User: What surface does this antibody Fv cover on its target, a BrnT family toxin?

Target sequence: MLINSIIWLSDIIDKLEKKHAVTTNDVENIFKDLPVFHRIERGKVKGEHVYRALGRTDSGRYLVVFFIYKRTHEALVISARDMTEKEKKIYAKRK

Starting Fv: VH: QVQLVQSGAEVKKPGASVKVSCKASGYTFTGYIINWMRQAPGQGLEWMGWIDPQEGDTTYADKFQGRVTFTLDTSISTAYMELSRLRSDDTAVYYCARSYNGSAIYGFDKWGQGTLVTVSS VL: DVVMTQSPLSLPVTLGQPASISCRSSQSLLFGDEFNLLHWYLQKPGQSPQLLIYLADDRKWGVPDRFSGSGSGTDFTLKISRVEAEDVGVYYCMQSLQEPETFGQGTKLEIK

Predicted structure:
Amino acid sequence: MLINSIIWLSDIIDKLEKKHAVTTNDVENIFKDLPVFHRIERGKVKGEHVYRALGRTDSGRYLVVFFIYKRTHEALVISARDMTEKEKKIYAKRK
Amino acid sequence: QVQLVQSGAEVKKPGASVKVSCKASGYTFTGYIINWMRQAPGQGLEWMGWIDPQEGDTTYADKFQGRVTFTLDTSISTAYMELSRLRSDDTAVYYCARSYNGSAIYGFDKWGQGTLVTVSS
Amino acid sequence: DVVMTQSPLSLPVTLGQPASISCRSSQSLLFGDEFNLLHWYLQKPGQSPQLLIYLADDRKWGVPDRFSGSGSGTDFTLKISRVEAEDVGVYYCMQSLQEPETFGQGTKLEIK
């Protein structure tokens, strides 16, 4: 999957920091280091789909990032949180 | 500050058309979907459809298909809703509201102030 | 279309007391096993609707923490822990999983 850049909206940045203690840098780390992508569901706009990215930050934190994959190959971040134990096992098997 | 400012109230006769404007400010206009809703006096909210300012794509609720048209002027960050062949039961307050995407994953986070359209003979 | 059913439709509440509003959908609103595409709005008298809660339980920035949302699938609840005078108005739930987006009928909250 080609991702040209991440679209950051200010309300999302605040939500990630406040609810999950996740920074934009943490998320950017995930996309830099070969994350595992899963398509969740097709979007309503043709060519837009929702994905999750399973990845690990430079500090070793296991994150899952939810995003809309735009037609421009930009990732519009919806949310991010720590992986569950089940998600960590999925991530480990696909690395 | 994010704002959606709508055109003023209108009074129309049955059979006429109305065009409501929705001017966006304080954000990147092409980054958000514009949705249109209406609310008849004393009643609930009804979704009419949306337009994507980035791609120009539209969706109309079946009830309004064939009578409503959404258009844009991106040079002035403005969306328009035109409803034709007006009937008295089209009397309502019409709202624009923005959403992140077509699925409105974060709902409609900003609404215009509303435009009263009165259809009477 | 997804039918959204609210109860009660009229909710008189004593100032400072809790309030609870139910919203039920005719089908599951769960998206990708992760998000419920269910949102809550308040329409104060003479105003346009304002978003309170998105994704069933996330408060919009600036919404007081006395508001909370809960539920999953088809059954959702908005709670106000202590009703204040400024909370008067009509509350709507909305689903955005399937087009057309649909609203509940509204719950009119009043101070008695």
């Amino acid at each position: 999957m080609l991702i040209n850049s991440i679209i950051w909206l200010s309300d999302i940045i605040d939500k990630l920091e406040k609810k999950h203690a996740v920074t934009t840098n943490d998320v950017e780390n995930i996309f830099k280091d070969l994350p595992v992508f899963h398509r969740i569901e097709r979007g309503k706009v043709k060519g837009e789909h929702v994905y999750r990215a399973l990845g690990r930050t430079d500090s070793g934190r296991y994150l899952v990032v939810f995003f809309i994959y735009k037609r421009t190959h930009e990732a519009l971040v919806i949310s991010a949180r720590d992986m569950t134990e089940k998600e960590k096992k999925i991530y480990a098997k696909r690395k | 500050q994010v704002q959606l400012v709508q055109s003023g109230a209108e009074v129309k006769k049955p059979g006429a058309s109305v065009k409501v404007s929705c001017k966006a400010s304080g954000y990147t206009f092409t980054g958000y979907i514009i949705n249109w809703m209406r609310q008849a006096p004393g009643q609930g909210l009804e979704w009419m459809g949306w337009i994507d300012p980035q791609e120009g794509d539209t969706t109309y609720a079946d009830k309004f298909q064939g009578r409503v048209t959404f258009t844009l002027d991106t040079s002035i960050s403005t969306a328009y809703m035109e409803l034709s062949r007006l009937r008295s039961d089209d009397t309502a307050v019409y709202y624009c509201a923005r959403s992140y995407n077509g699925s409105a994953i974060y709902g409609f986070d900003k609404w215009g102030q509303g435009t009263l359209v009165t259809v009477s003979s | 279309d997804v039918v959204m059913t609210q109860s009660p439709l009229s909710l008189p509440v004593t100032l400072g007391q809790p309030a609870s509003i139910s919203c039920r959908s005719s089908q599951s609103l769960l998206f990708g096993d992760e998000f419920n595409l269910l949102h809550w709005y308040l329409q104060k008298p003479g105003q346009s609707p304002q978003l309170l809660i998105y994704l069933a339980d996330d408060r919009k920035w600036g919404v007081p923490d006395r508001f909370s949302g809960s539920g999953s699938g088809t059954d959702f609840t908005l709670k106000i822990s202590r009703v204040e005078a400024e909370d008067v108005g009509v509350y709507y739930c909305m689903q955005s999983l399937q087009e057309p987006e649909t609203f509940g009928q509204g719950t009119k909250l009043e101070i008695k």

Model: It covers a largely hydrophobic patch of strands, bordered by charged helix and loop residues. All structures and binding outcomes here come from prediction, not measurement. Binder residues carry VH or VL, and unprefixed residues are the target's. Numbering is sequential along each chain and follows no antibody scheme. Each variant is compared with the baseline, the best design so far.

User: What's VL p.Tyr54Gln likely to do to binding?

Model: Likely nothing, so the baseline stays. This framework tyrosine rests against Lys15, whereas glutamine finds no lasting partner. VH Tyr106 gains a hydrogen bond to that lysine, which may compensate.

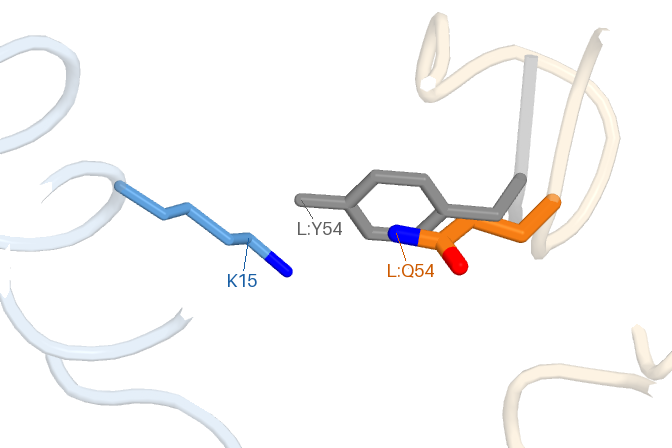
VL p.Tyr54Gln beside Lys15, with the old side chain gray, the new one orange and target residues blue. Only one of the repeated predictions is pictured each time, with dashes for its possible hydrogen bonds; the text follows the consensus of the predictions, so the two can differ.

User: Would you expect VH p.Tyr100His to destabilise the complex?

Model: No, the complex is likely stabilised, and this becomes the baseline. In CDR-H3, tyrosine lies against Leu9 and Leu76. The smaller histidine keeps Leu9 and hydrogen-bonds through its backbone to Lys70. VH Asp52 gains a salt bridge to Arg71, while VH Tyr106 loses its bond to the Ile78 backbone. The new polar contacts plausibly outweigh the losses.

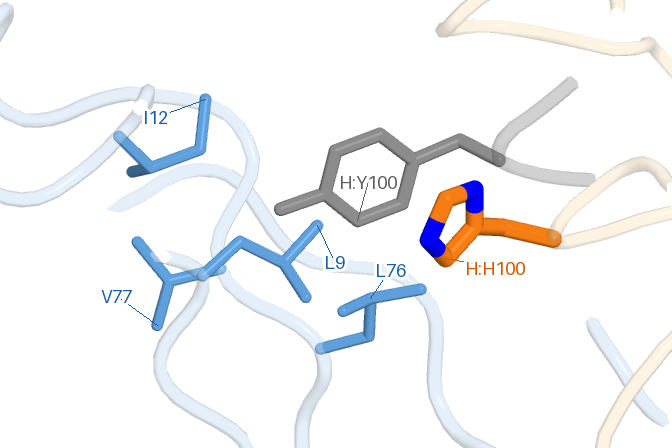
VH p.Tyr100His with Leu9, Ile12, Leu76 and Val77.

User: Is binding worse or better with VH p.Gly102Ser?

Model: Neither; predicted binding is about unchanged, and the swap is dropped. This CDR-H3 glycine only grazes Lys44 and Val45, while serine hydrogen-bonds to the Lys46 backbone. Other residues gain packing on Ile40, Arg42 and Val50 but lose contacts with Lys44 and Val45, apparently an even trade.

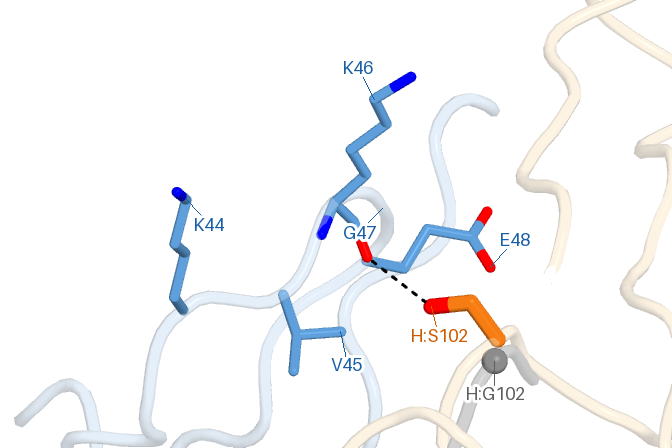
VH p.Gly102Ser beside the target stretch from Lys44 to Glu48.

User: Predict the outcome of VL p.Asp58Leu on complex formation.

Model: It is predicted to be strongly disfavoured, so aspartate stays. From CDR-L2, it forms salt bridges with the helix residues Lys15 and Lys19. Leucine still touches Lys15 but cannot pair with either charge, and the bridge from VL Asp57 to Lys19 goes too. Leaving these lysines without acidic partners is the likely cost.

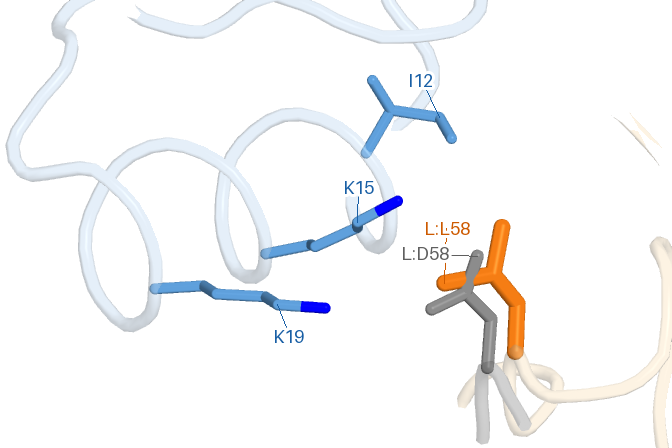
VL p.Asp58Leu with Ile12, Lys15 and Lys19.

User: Do VH p.Asn101Val and VL p.Phe35Met together weaken the interaction?

Model: Yes, it is predicted to weaken greatly, and neither is kept. In the baseline, the CDR-H3 asparagine meets Ile68 and the CDR-L1 phenylalanine covers Phe66, Ile78 and Ser79. The variant cannot be placed reliably on the target, so its contacts are unknown, and this pair alone cannot show which swap is responsible.

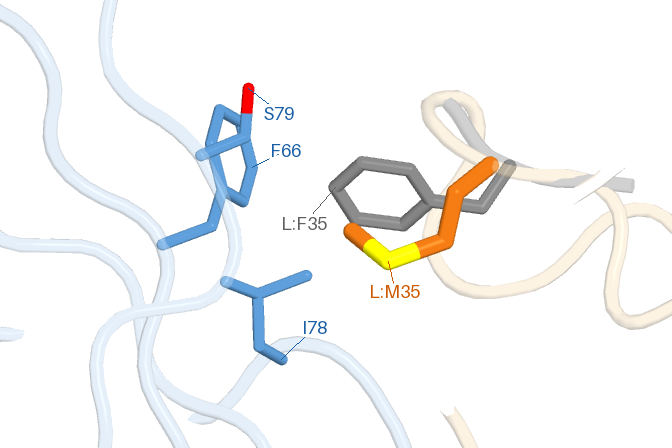
The site of VL p.Phe35Met with Phe66, Ile78 and Ser79.

User: Say whether VL p.Phe35Thr raises binding.

Model: It doesn't; it lowers predicted binding sharply, so phenylalanine stays. Again no dependable bound arrangement emerges, now from a single swap. Threonine is probably too short and polar to replace an aromatic ring over Phe66 and Ile78.

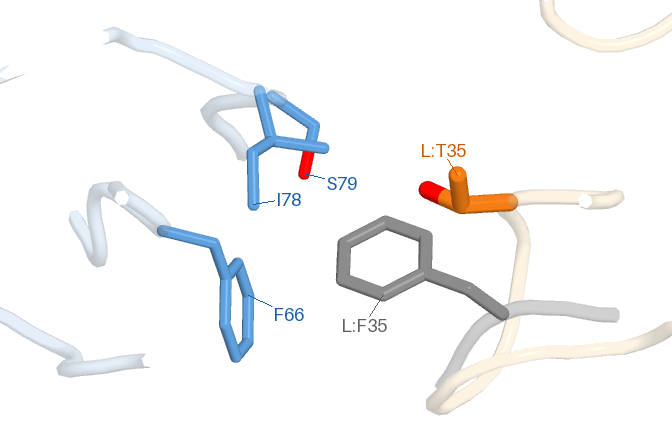
The site of VL p.Phe35Thr with Phe66, Ile78 and Ser79.

User: What are VH p.Gly102Ser and VL p.Asp57Ser likely to do to binding?

Model: Likely nothing, and the baseline holds. VH Ser102 again bonds to the Lys46 backbone, while VL Ser57 in CDR-L2 gives up a salt bridge to Lys19. That bridge seems dispensable, perhaps because VL Asp58 also pairs with this lysine.

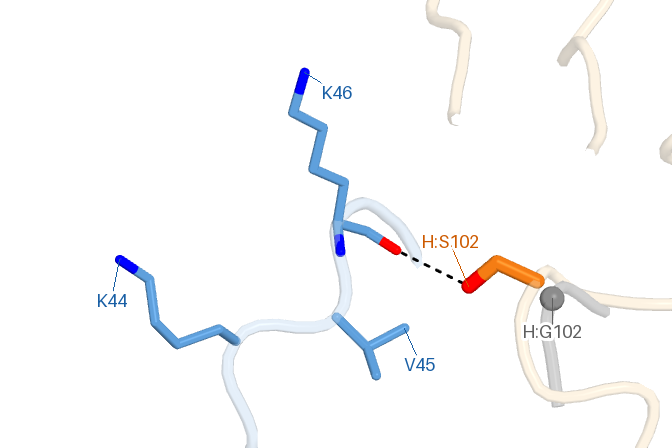
VH p.Gly102Ser with Lys44, Val45 and Lys46.

User: Would you expect VL p.Glu34Trp with VL p.Tyr54Lys to destabilise the complex?

Model: Yes, it is likely much less stable, and both are dropped. In CDR-L1, tryptophan spreads over Ile40, Arg52 and Phe66 but forfeits glutamate's salt bridge to Arg81. Lysine pairs with Asp11, replacing tyrosine's packing against Asp11 and Ile12 in this baseline. The whole binder also shifts. Losing the Arg81 bridge may matter, though the swaps cannot be separated.

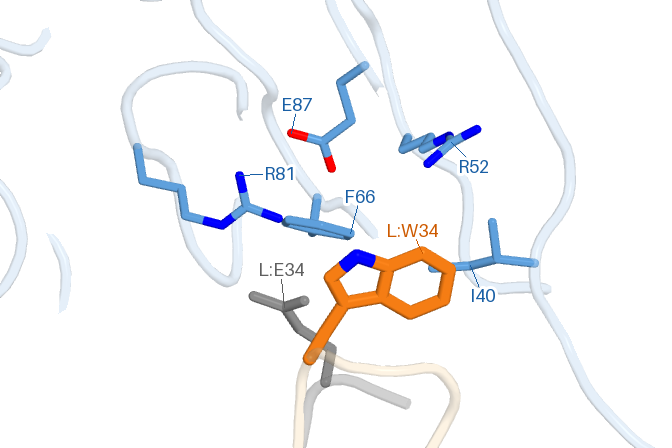
VL p.Glu34Trp with Ile40, Arg52, Phe66, Arg81 and Glu87.

User: Is binding worse or better with VL p.Phe31Lys and VL p.Glu34Thr?

Model: Far worse, by prediction, so the baseline stays. The CDR-L1 phenylalanine lies across Glu41 and Val50, whereas lysine brings its positive charge close to Arg42. Threonine keeps the Phe66 contact but loses the Arg81 bridge. Repulsion and lost pairing could both contribute.

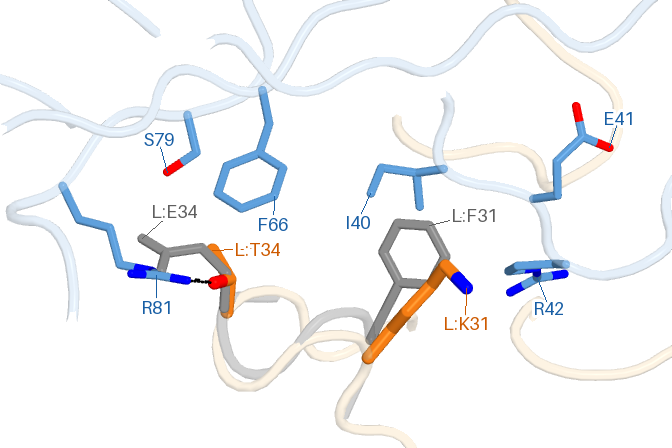
VL p.Phe31Lys and VL p.Glu34Thr near Glu41, Arg42, Phe66 and Arg81, with the old binder laid onto the new pose.

User: Predict the outcome of VL p.Phe35Ser on complex formation.

Model: It is predicted to be strongly disfavoured, and serine is not kept. No trustworthy model of the complex results. As with threonine and the methionine-containing pair, the likely problem is removing the ring that covers Phe66, Ile78 and Ser79.

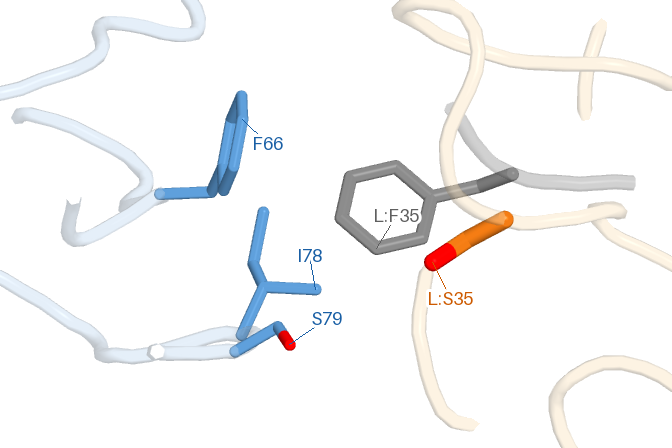
The site of VL p.Phe35Ser with Phe66, Ile78 and Ser79.

User: Do VH p.Glu55Asp and VL p.Asp58Tyr weaken the interaction?

Model: No, the modelled interaction is essentially unaffected, and the baseline stands. The shorter CDR-H2 acid still pairs with Arg71. Tyrosine loses the bridges to Lys15 and Lys19, but lies against Ile12 and Lys15 and hydrogen-bonds to Ser79, while VL Asp57 picks up a bridge to Lys15. These replacements may explain why tyrosine is tolerated in this pair although leucine alone is not.

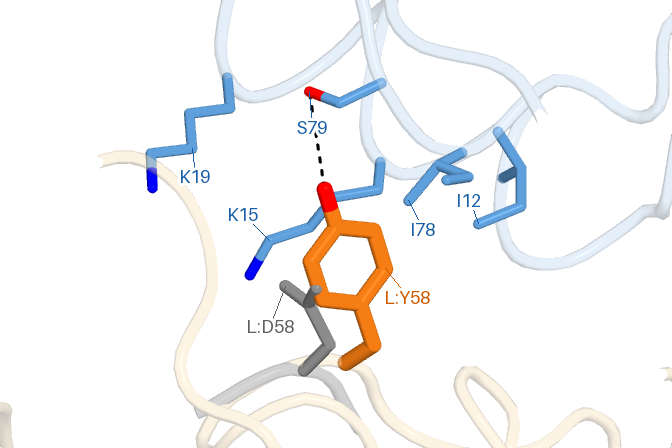
VL p.Asp58Tyr with Ile12, Lys15, Lys19, Ile78 and Ser79.

User: Say whether VH p.His100Ile raises binding.

Model: It doesn't; predicted binding is flat, and histidine stays. Isoleucine touches Leu9 and Leu76, but the Lys70 bond and the bridge from VH Asp52 to Arg71 disappear. Those contacts therefore cannot be the whole explanation for histidine's advantage. Perhaps this position simply suits something smaller than tyrosine.

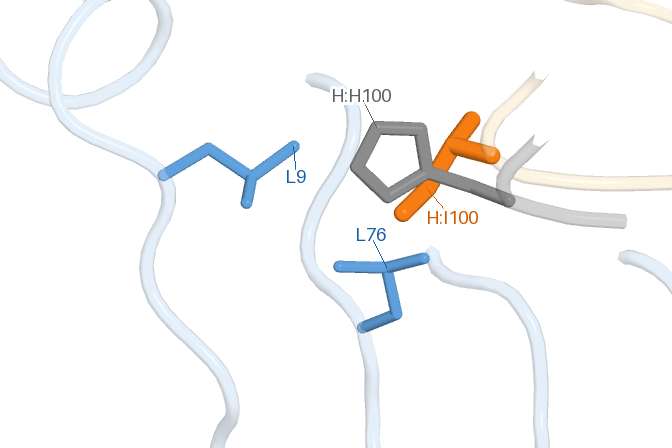
VH p.His100Ile with Leu9 and Leu76.

User: What are VH p.Gln54Tyr and VH p.Ser103Arg likely to do to binding?

Model: Likely enhance it, and both enter the baseline. In CDR-H2, tyrosine leans on Arg71, which glutamine hardly reaches. In CDR-H3, arginine trades serine's contact with Lys44 for a salt bridge to Glu41. Nearby residues gain hydrogen bonds to Lys46 and Glu48, although VH Asp57 loses its Arg71 bridge and VH His100 leaves Leu9. Either swap, or both, could supply the gain.

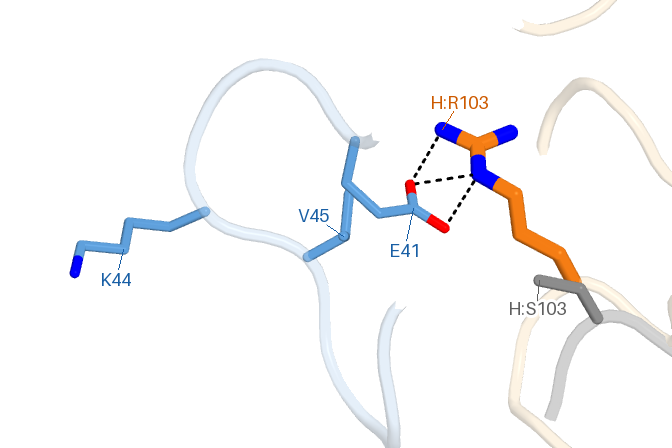
VH p.Ser103Arg with Glu41, Lys44 and Val45.

User: Would you expect VH p.Tyr106Leu to destabilise the complex?

Model: No, it is likely stabilised, and leucine joins the baseline. The CDR-H3 tyrosine touches Leu9, Ile12, Ile68, Leu76 and Ile78 and bonds to the Val77 backbone. Leucine retains only Ile78, so its own contacts don't explain the gain. A smaller side chain may let other residues settle, since VH Asp57 regains Arg71 and VH His100 regains Leu9.

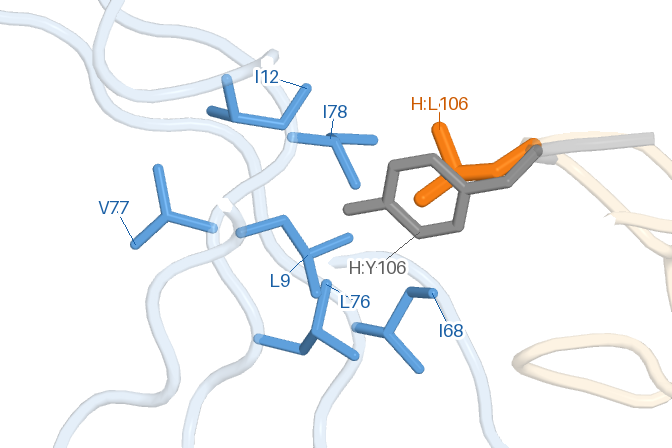
VH p.Tyr106Leu with Leu9, Ile12, Ile68, Leu76, Val77 and Ile78.

User: Is binding worse or better with VH p.Gly102Ser on this baseline?

Model: Neither; it is predicted to stay about the same, so glycine remains. Serine again bonds to the backbone of Lys46, which glycine only brushes, while VH Asn101 loses its packing against Glu48. The added hydrogen bond brings no evident net benefit.

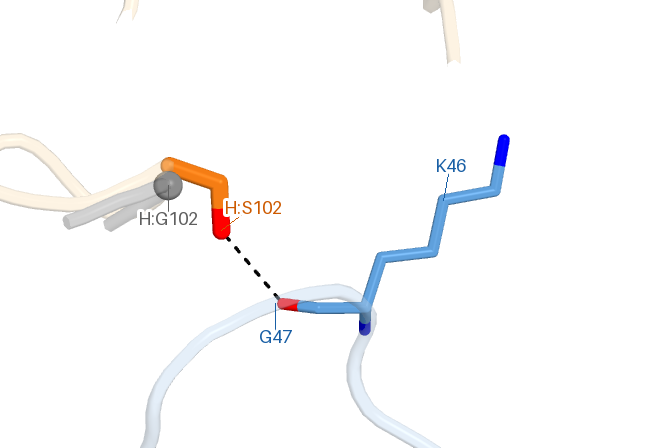
VH p.Gly102Ser with Lys46 and Gly47.

User: Predict the outcome of VL p.Gly32Val with VL p.Glu34Asp.

Model: Complex formation is predicted to be disfavoured, and neither CDR-L1 swap is kept. Valine reaches Ile40, which glycine scarcely meets, but VL Phe31 loses that contact. Aspartate preserves both the Phe66 contact and the Arg81 bridge. The contacts explain little here; the loop may need glycine's flexibility or glutamate's reach.

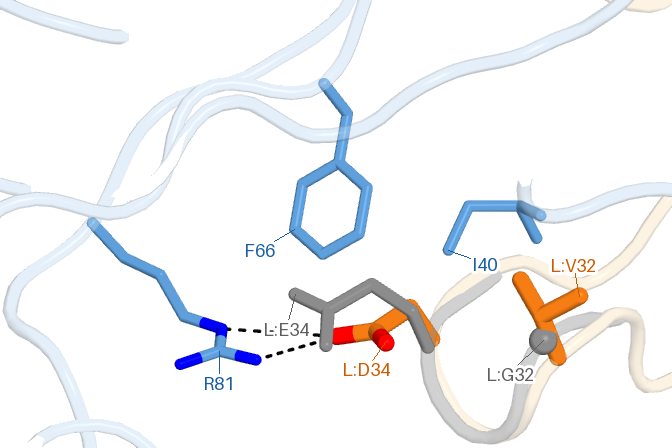
VL p.Gly32Val and VL p.Glu34Asp with Ile40, Phe66 and Arg81.

User: Do VH p.Thr58Tyr and VL p.Trp61Lys weaken the interaction?

Model: No, it is expected to be essentially unaffected, and the baseline holds. VH position 58, in CDR-H2, bonds to Lys46 through its backbone with either side chain. In CDR-L2, lysine replaces tryptophan's packing against Ser10 and Asp11 with a backbone bond to Asp11. VL Tyr54 loses its own bond to Asp11 while CDR-H2 gains packing on Arg71 and Thr72, so the changes may cancel.

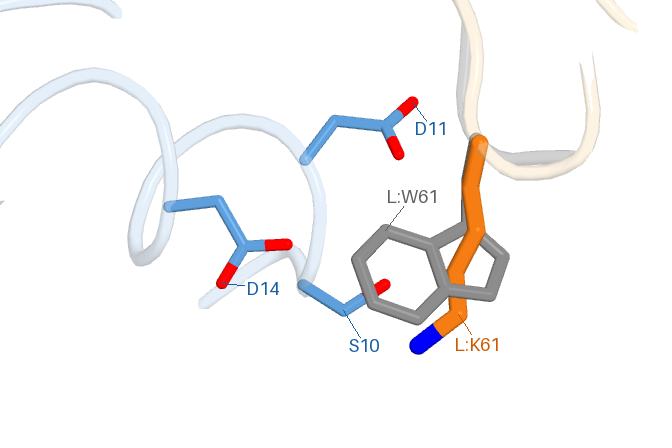
VL p.Trp61Lys with Ser10, Asp11 and Asp14.

User: Say whether VH p.Tyr54Ser with VL p.Asp58Glu raises binding.

Model: It doesn't; it lowers predicted binding, and both are dropped. Serine hydrogen-bonds to Arg71 in place of the ring's packing. Glutamate still touches Lys15 and pairs with Lys19, but loses the Lys15 salt bridge. Either loss could account for the decline.

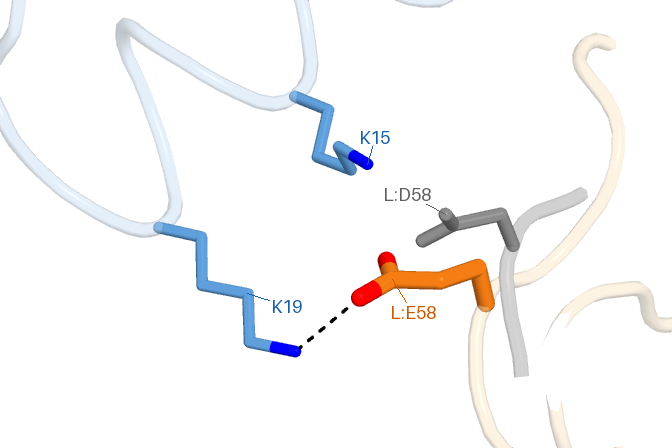
VL p.Asp58Glu with Lys15 and Lys19.

User: Which design ranks highest overall?

Model: The one carrying VH p.Tyr100His, VH p.Gln54Tyr, VH p.Ser103Arg and VH p.Tyr106Leu, with VL unchanged. Its predicted binding is far better than the start's, and its interface is modelled with confidence.

Final Fv: VH: QVQLVQSGAEVKKPGASVKVSCKASGYTFTGYIINWMRQAPGQGLEWMGWIDPYEGDTTYADKFQGRVTFTLDTSISTAYMELSRLRSDDTAVYYCARSHNGRAILGFDKWGQGTLVTVSS VL: DVVMTQSPLSLPVTLGQPASISCRSSQSLLFGDEFNLLHWYLQKPGQSPQLLIYLADDRKWGVPDRFSGSGSGTDFTLKISRVEAEDVGVYYCMQSLQEPETFGQGTKLEIK

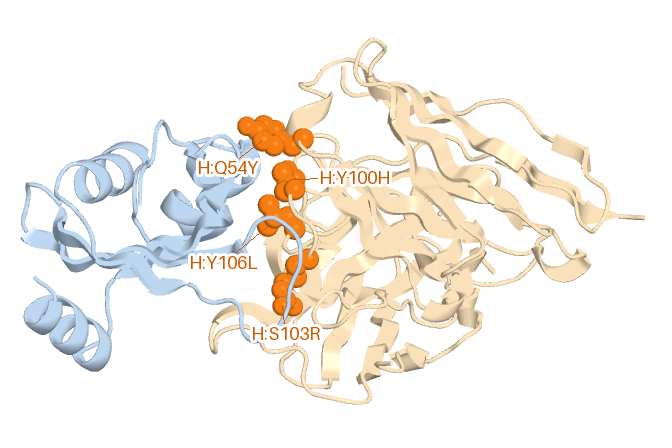
The whole final complex, with the target pale blue, the binder pale orange and side chains that differ from the start as orange spheres.

User: What does this target want from a binder?

Model: The predictions favour hydrophobic cover over the strands, most clearly the ring of VL Phe35 on Phe66 and Ile78, alongside VL Phe31 and VH Ile105. In CDR-H3 they favour moderate size over tyrosine: histidine or isoleucine at VH 100, and leucine at VH 106.

Around that patch, they favour complementary charges. VL Asp58 pairs with Lys15 and Lys19, VL Glu34 with Arg81, and the CDR-H2 acids with Arg71. VH Arg103 against Glu41 and VH Tyr54 against Arg71 are favoured as a pair.

They argue against small polar residues at VL 35 and against leaving Lys15 without an acidic partner. Less certainly, because the swaps come in pairs, they disfavour a positive charge beside Arg42 and replacing VL Glu34. Extra contacts alone, such as the hydrogen bond from VH Ser102, need not improve predicted binding.